# Editing a minibinder against a 6-phosphogluconate dehydrogenase domain protein

The target was a bacterial 6-phosphogluconate dehydrogenase NADP-binding domain-containing protein.

Target sequence: MTTIGFVGLGDMGSKMVPHLVKSGHRVIVYDVIGSRLEAMVDAGAEPADSPAGAARDAAVVISAVMSGDIQTAHLGPTGILAGLRPGSLLAVLSTTTPQLLQSIAASMPEGTHLVDAPLVGGVRYAADAALTILLAGPDAAVAIAEPVLSTFGEVVRVGPLGAGVAQKLITNVVVMAAEAGLREALDLADILGQPYETTLELLARGPMAAVTHRALDRDNPRAIRDSAVDFDVLIDAGGEGNLPISAAGRARLWAATKSGPPAPVFFDLTTHTTALPQFRS

Starting minibinder: SKLLKVLEDLENYVDYFVYMLDDNLAEVIKGMYENRDDDDDDDEFEKKMMKEMEKVIAKKLQNFGYGLEEIEAKLEKVLEEEDDDDDN

Predicted starting complex, target first:
């Protein structure tokens, strides 16, 4: 049994915390949204009143917040780092930039450990404990983190601190490009007068089957904006590097967020609600 | 071109913030009604809901401020590069 702090109970965290509880860990959780806390308490976790509170008694702290919340969740006055105790480990699972991870590293309290461990796989993989975890850090930190992170799926050691964040961003180039490419394929279907049903069926039979099935999953809660923001993150990390496929894909996904319903989800990529303006219903 | 990209980043950031705030507040409202004690009077329930909403709003505004600082830093970098190009 290990006492584990878990900060961020959104789509991914809410599926991950129960695995830790079932494995016999004492899990202390935090999210600003009270109903998320109540759901995890019902699943056997203990609530904290702040990220620092979730960290205070924990030997291992896991953060899985959205990219826009990373700074306040870690570095704010009641952030995780304010509560870390000597000897404890922080595992950053959130998709972030190398720069923000470096800021967290520079602010780590003396005698604490840090790994980055971004996730590959969506909500269904999290629910099934079938994620791939890209674990990076010094050997001593990895040794502490790996047994806990193995609860969520397969741990892949990818290098020194920061290599996990880097590999997540690198692999997201292809993943996010495929999402944007699926939408653009349907834009071409509109231009050529072809039915979406036929196009999607054909895409599901080829090498894009995984992306297509993920997009057609009506239970997938992922917002299109989350993928658009993930493009922003990887492009920012590339700095002055020229990433033309990512730039074009980013533009298309942001355009999709601004058309149709005010909060389009991943399924909406497959419908006319995110089509080019001249083809919207 | 570089300035236009920073302005586009700002526009997208504001759009994302409004979307995430609205989505999170809707989740708070839904969760509060689903978990409502049948015996709570309307005034007590409304006060609890407003407190939860205020907590979420305060946190999101704080995060928004940090994101605006990041965009400001990008803008400053673009303006420094234009000065260097003009002088050199």
């Amino acid at each position: 049994m290990t006492t584990i702090g878990f900060v961020g109970l959104g789509d991914m965290g809410s599926k991950m915390v129960p695995h830790l509880v079932k494995s016999g860990h004492r899990v202390i959780v935090y999210d600003v949204i009270g109903s998320r806390l109540e759901a995890m308490v019902d699943a056997g976790a203990e609530p904290a009143d702040s990220p620092a509170g979730a960290a205070r008694d924990a030997a291992v702290v896991i953060s899985a917040v959205m990219s826009g919340d990373i700074q306040t969740a870690h570095l704010g006055p009641t952030g995780i780092l304010a509560g870390l105790r000597p000897g404890s480990l922080l595992a950053v699972l959130s998709t972030t930039t190398p720069q923000l991870l470096q800021s967290i590293a520079a602010s780590m309290p003396e005698g604490t450990h840090l790994v980055d461990a971004p996730l590959v796989g969506g909500v269904r993989y999290a629910a099934d404990a079938a994620l791939t975890i890209l674990l990076a850090g010094p050997d001593a930190a990895v040794a502490i983190a790996e047994p806990v992170l193995s609860t969520f799926g397969e741990v892949v050691r990818v290098g020194p601190l920061g290599a996990g964040v880097a590999q997540k961003l690198i692999t997201n180039v292809v993943v996010m490009a495929a999402e944007a490419g699926l939408r653009e394929a349907l834009d071409l279907a509109d231009i050529l007068g072809q039915p979406y049903e036929t196009t999607l069926e054909l895409l599901a039979r080829g090498p894009m089957a995984a992306v297509t099935h993920r997009a057609l999953d009506r239970d997938n809660p992922r917002a299109i904006r989350d993928s658009a923001v993930d493009f922003d993150v990887l492009i920012d990390a590339g700095g002055e590097g020229n990433l033309p496929i990512s730039a074009a894909g980013r533009a298309r996904l942001w355009a999709a967020t601004k058309s149709g319903p005010p909060a389009p989800v991943f399924f909406d990529l497959t419908t006319h609600t995110t089509a080019l303006p001249q083809f919207r219903s | 071109s570089k300035l236009l990209k920073v302005l586009e980043d700002l526009e997208n950031y504001v759009d994302y913030f409004v979307y995430m705030l609205d989505d999170n507040l809707a989740e708070v409202i839904k969760g509060m009604y689903e978990n409502r004690d049948d015996d709570d009077d309307d005034d007590e329930f409304e006060k609890k809901m407003m407190k939860e909403m205020e907590k979420v709003i305060a946190k999101k505004l704080q995060n928004f401020g940090y994101g605006l600082e990041e965009i400001e830093a990008k803008l400053e970098k673009v303006l420094e590069e234009e000065d260097d190009d003009d002088d050199n």

All structures and binding outcomes here were computed predictions, not experimental measurements.

1. The first variant carried E8->Y/Q62->N. In the starting binder, E8 in helix 1 formed a salt bridge with target R250, and Q62 in helix 2 rested against target T72. According to the structural model, the pair decreased binding, so the start remained the incumbent. The variant could not be placed reliably, leaving the cause uncertain.

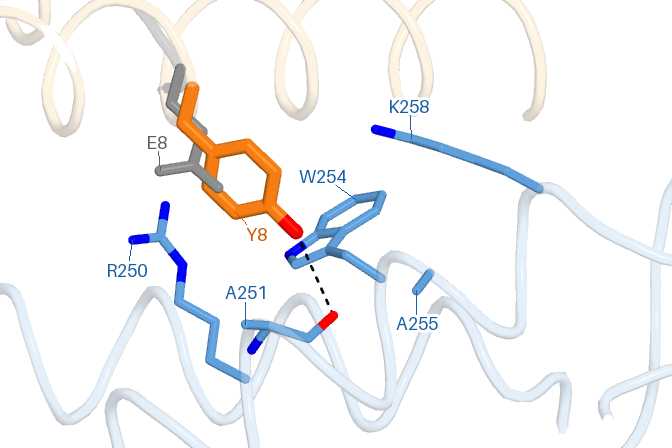
E8->Y near target R250, W254 and K258, with the old side chain gray, the new one orange and target residues blue. Here and below, any dashes link polar atoms that lie close in one sampled model; the text goes by what most predictions agree on, which may be fewer bonds.

2. Y66->F removed the hydroxyl from a helix 2 ring that lay against target Q71 and T72. Modeling suggested that the binder lost affinity, and the edit was dropped. No dependable pose emerged, although a wholly nonpolar ring may suit these polar neighbors poorly.

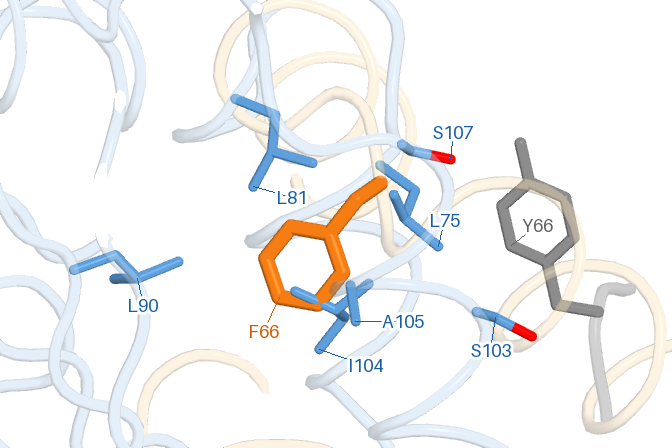
Y66->F, with the variant laid onto the earlier pose and target L75, L81 and I104 drawn.

3. N35->K replaced a helix 1 residue that hydrogen-bonded to target E38. Predicted affinity rose greatly, and the variant became the incumbent. The lysine only grazed target E38 and D42, while binder N63 gained a hydrogen bond to the backbone of target T72. A positive charge near two carboxylates probably helped, though such light contacts hardly explain the size of the gain.

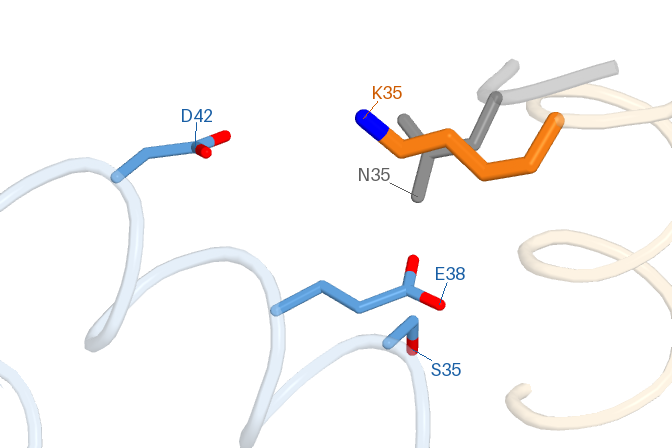
N35->K beside target S35, E38 and D42.

4. D15->A/Y19->F/K74->H altered both helices. Binder D15 and K74 had formed salt bridges with target R225 and D236, respectively, and binder Y19 had packed against target A223, R225 and A263. According to the model, binding decreased sharply, and the incumbent stood. No credible complex was found. Removing two charge pairs is a plausible cause, but no edit was isolated.

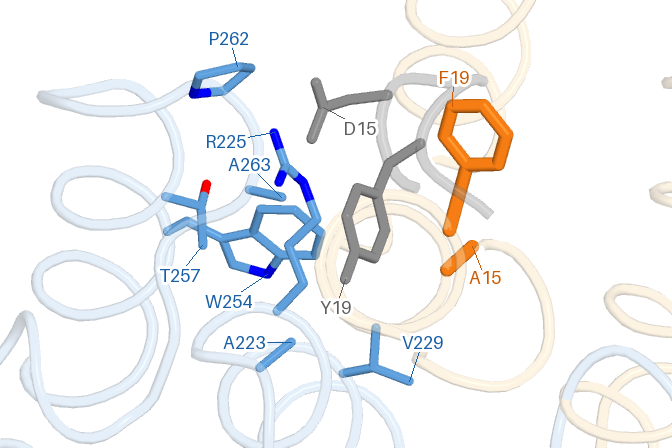
Y19->F/D15->A, overlaid on the earlier pose, with target A223, R225 and A263.

5. N24->D/E27->D changed two helix 1 residues that leaned on target I33, with E27 also forming a salt bridge to target R36. Modeling suggested a large loss of affinity, and neither edit was kept. The binder's position became uncertain. An added charge beside nonpolar I33, together with a shorter reach toward R36, may have been costly.

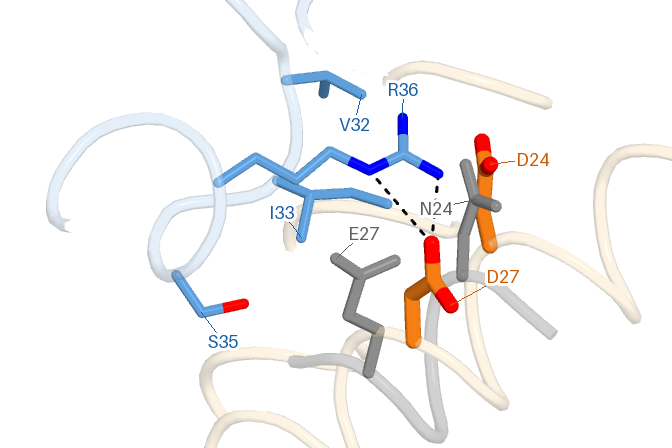
E27->D/N24->D beside target I33 and R36.

6. N63->T/Y66->D edited helix 2. Binder N63 had contacted target G68, D69 and T72, hydrogen-bonding to the last, while binder Y66 covered target Q71 and T72. Expected affinity fell steeply, and the variant was discarded. T63 made only faint contact, while D66 touched Q71 and hydrogen-bonded to T72. Changing both neighbors probably left too little packing on this patch.

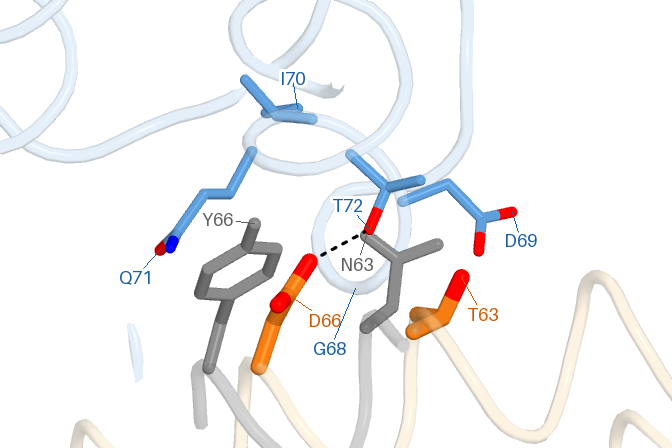
N63->T/Y66->D with target G68, D69, Q71 and T72.

7. K47->E/Y66->D reversed a helix 2 charge that had no steady target contact and again replaced the ring on target Q71 and T72. The model indicated much weaker binding, so the incumbent stayed. With no trustworthy pose, the effect of lost packing could not be separated from that of added negative charge.

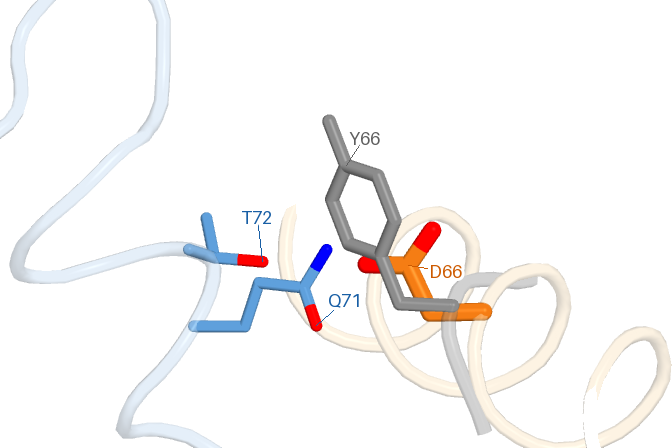
Y66->D beside target Q71 and T72.

8. K35->N/Q62->E/Y66->F removed the lysine near target E38 and D42 and changed two residues resting on target T72. Modeling suggested that the binder lost much of its affinity, and the edits were dropped. No reliable arrangement emerged, but the result agreed with the single edits, which had favored lysine at binder position 35 and tyrosine at 66.

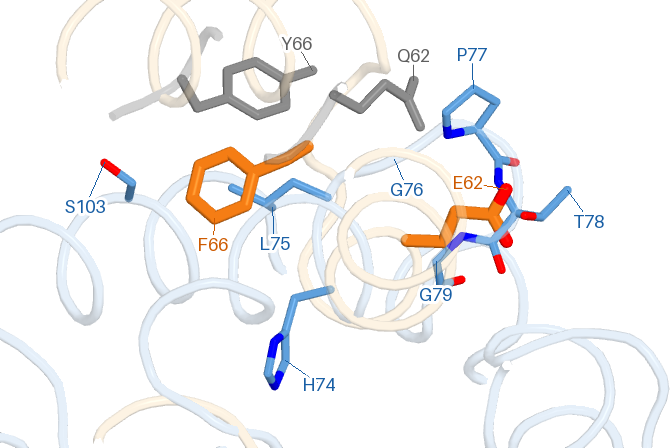
Y66->F/Q62->E, superimposed on the earlier pose, with target H74, L75 and P77.

9. N24->Q/E34->A lengthened the amide against target I33 and removed a helix 1 acid with no steady target partner. Predicted affinity decreased, leaving the incumbent in place. Q24 still packed against I33 and A34 made no lasting contact, so the contacts did not explain the loss.

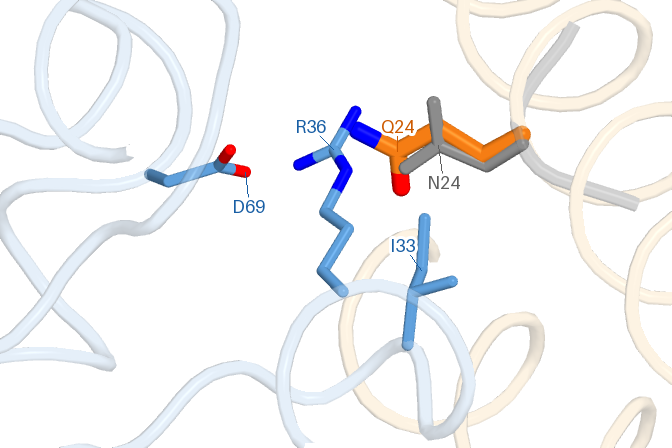
N24->Q with target I33, R36 and D69.

10. In V18->L/M20->K/K47->E, only M20, in helix 1, replaced a residue with even light target contact, a brush against target M66. According to the model, binding increased, and all three edits entered the incumbent. Binder K20 formed a salt bridge with target D226, while L18 and E47 stayed out of steady contact. The new charge pair was the likeliest contributor, although it was never tested alone.

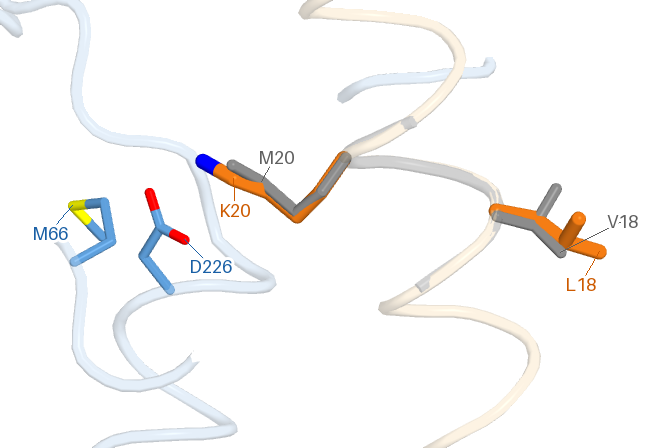
M20->K/V18->L with target M66 and D226.

11. D22->G/Q62->A/N63->S shortened three side chains. Binder D22 had no steady partner, Q62 lay on target T72, and N63 both packed against and hydrogen-bonded to target D69 and T72. Modeling suggested that the binder roughly retained its affinity, and the incumbent was kept. A62 scarcely reached T72, but S63 hydrogen-bonded to both partners and binder K59 gained packing against target V32, which may have offset the lost contact.

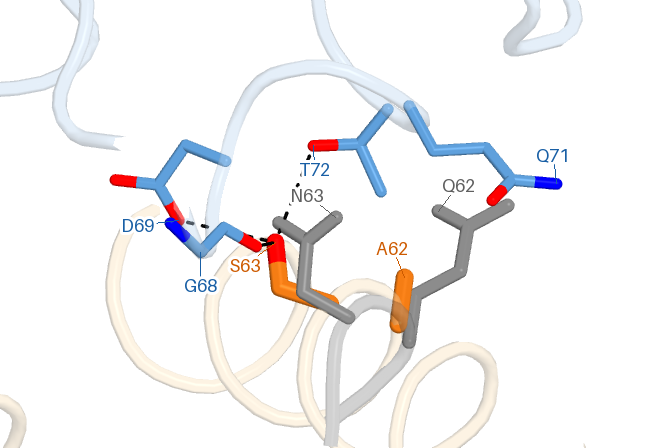
N63->S/Q62->A beside target D69 and T72.

12. N12->E/G31->N/Y66->Q touched three sites. Binder N12 had packed against target W254 and hydrogen-bonded to target K258, G31 had skimmed target S35, and Y66 had covered target Q71 and T72. Expected affinity dropped sharply, and the variant was rejected. The model found no convincing placement, so the loss could not be traced to one site.

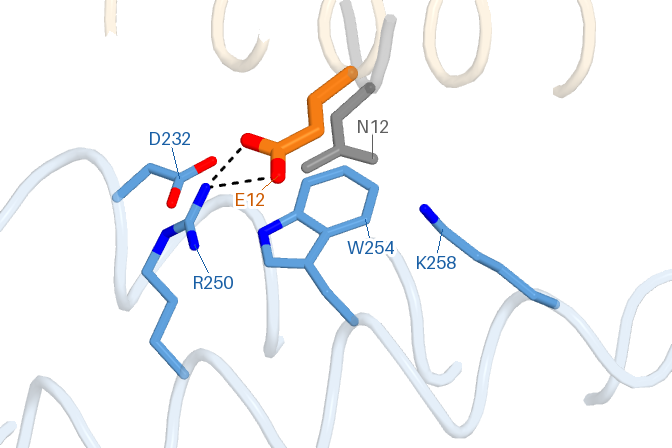
N12->E near target R250, W254 and K258.

13. K59->Y/N63->T changed adjacent turns of helix 2, where K59 rested on target T72 and N63 hydrogen-bonded to target D69 and T72. According to the model, the pair increased binding, and it was carried forward. Y59 spanned target V32, D69 and T72, T63 kept both hydrogen-bond partners, and binder K55 gained contact with V32. The broad ring probably covered this surface better than lysine, though its share was not isolated.

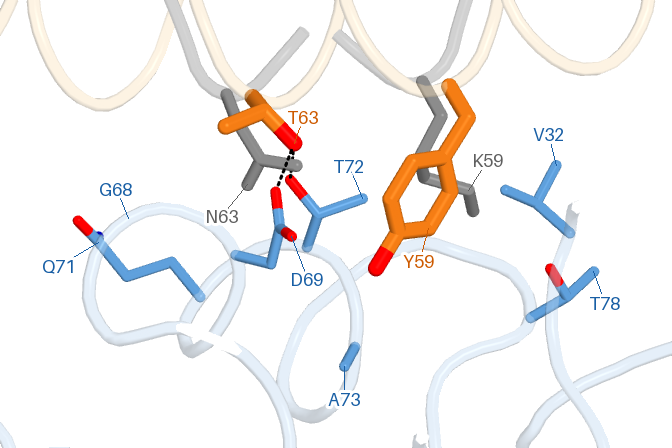
N63->T/K59->Y with target V32, D69 and T72.

14. Y66->D, now alone, replaced the ring against target Q71 and T72. Modeling suggested that affinity stayed about the same, and the incumbent kept its tyrosine. D66 hydrogen-bonded to both residues, while binder T63 traded side-chain hydrogen bonds to target D69 and T72 for packing against T72. The new bonds may have compensated for the ring. Since variants 6 and 7 also contained D66, this tolerance probably depended on the surrounding sequence, perhaps on Y59.

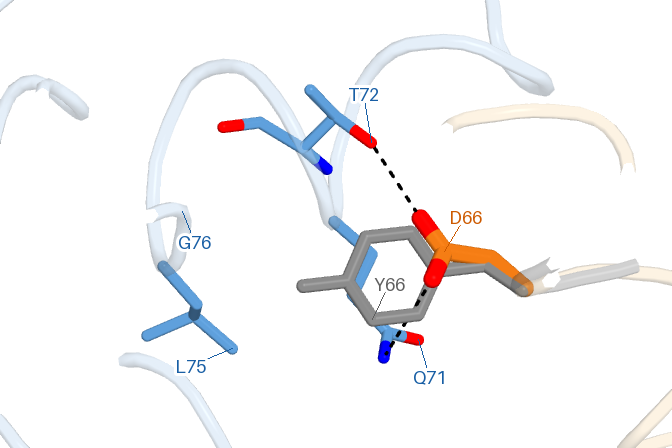
Y66->D with target Q71, T72 and L75.

15. K60->R/T63->S/E70->R lay in helix 2. Binder K60 had formed a salt bridge with target D69, T63 had hydrogen-bonded to target D69 and T72, and E70 had grazed target Q71. Predicted affinity increased, making this variant the incumbent. R60 kept the bridge, S63 kept the hydrogen bonds, and binder Y59 gained one to D69, while R70 had no steady partner. A fuller polar network around D69 may explain the joint gain.

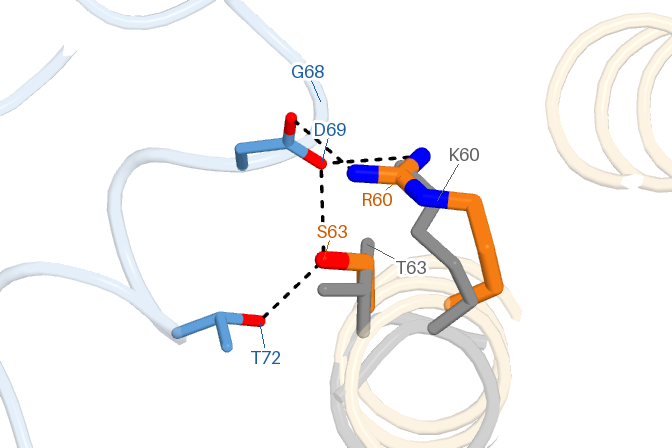
T63->S/K60->R beside target G68, D69 and T72.

16. G31->Y/K35->S/R60->H replaced a glycine near target S35 and two basic residues, which by now formed salt bridges with target D42 and D69, respectively. According to the model, binding decreased, and the incumbent stood. Y31 packed against target S35 and E38 and hydrogen-bonded to E38, but both bridges vanished. Other contacts went too, including binder Y16 against target W254 and the bond from binder Y59 to D69. These losses apparently outweighed anything the new ring offered.

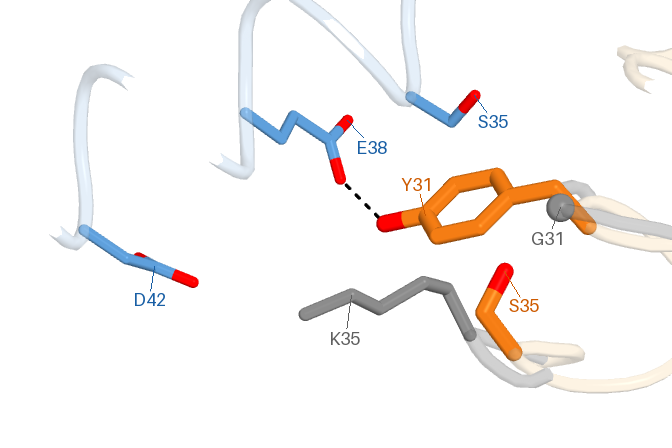
G31->Y/K35->S with target S35, E38 and D42.

17. Y19->F/E27->D/R60->Q altered the ring on target A223, R225 and A263, the acid paired with target R36, and the base paired with target D69. Modeling suggested that the binder lost affinity, and the edits were not kept. F19 preserved the ring's contacts, and D27 kept its salt bridge but no longer packed against R36. Q60 lost contact with D69, and binder Y59 lost its hydrogen bond there, making that site the likeliest source of the decline.

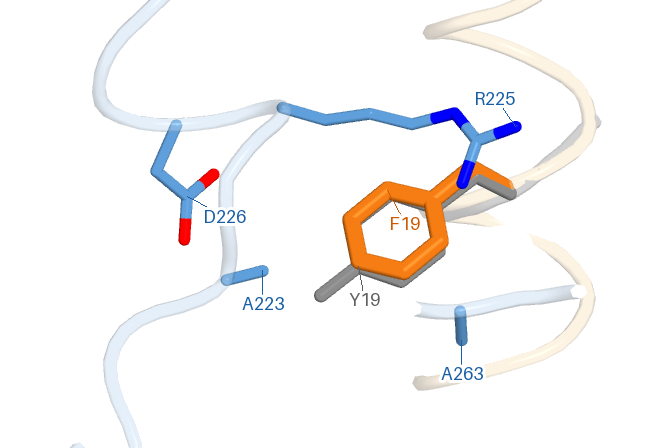
Y19->F with target A223, R225 and A263.

The best design overall was variant 15, predicted to bind far better than the start and modeled with a confident interface. It carried V18->L/M20->K/N35->K/K47->E/K59->Y/K60->R/N63->S/E70->R.

Final sequence: SKLLKVLEDLENYVDYFLYKLDDNLAEVIKGMYEKRDDDDDDDEFEEKMMKEMEKVIAYRLQSFGYGLERIEAKLEKVLEEEDDDDDN

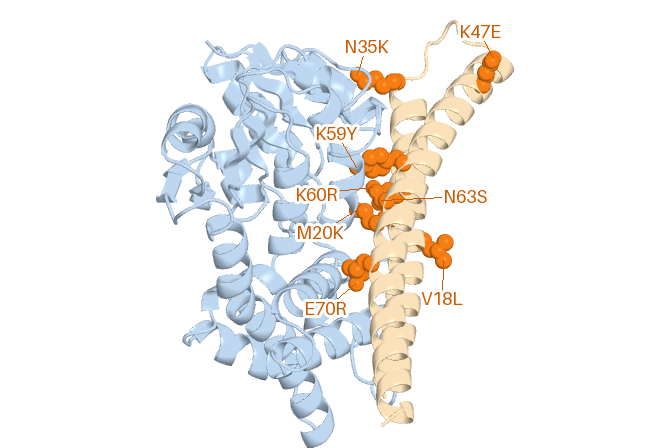
The final complex, with the target pale blue, the binder pale orange and side chains that differ from the start as orange spheres.

In helix 1, the predictions favored lysine at binder position 35, facing target E38 and D42; this was the only gain traced to a single edit. Binder N24, E27 and V28 covered target I33, with E27 also pairing with target R36. Binder acids D9 and D15 met target R250 and R225, while binder N12, Y16 and Y19 supplied an amide and two rings for the surface around target W254 and R225. Lysine at position 20 accompanied a gain, though its salt bridge was not among the final contacts.

In helix 2, the predictions favored surrounding target D69 and T72 with tyrosine at binder position 59, a positive charge at 60 and a small hydrogen-bonding residue at 63. Binder V56 lay against target V32, Q62 and Y66 against target T72, and K74 paired with target D236. The predictions disfavored phenylalanine at 66 and tolerated aspartate there only in a later background. They also argued against combinations that removed salt bridges or replaced binder N12 or N24, although those edits were never judged singly.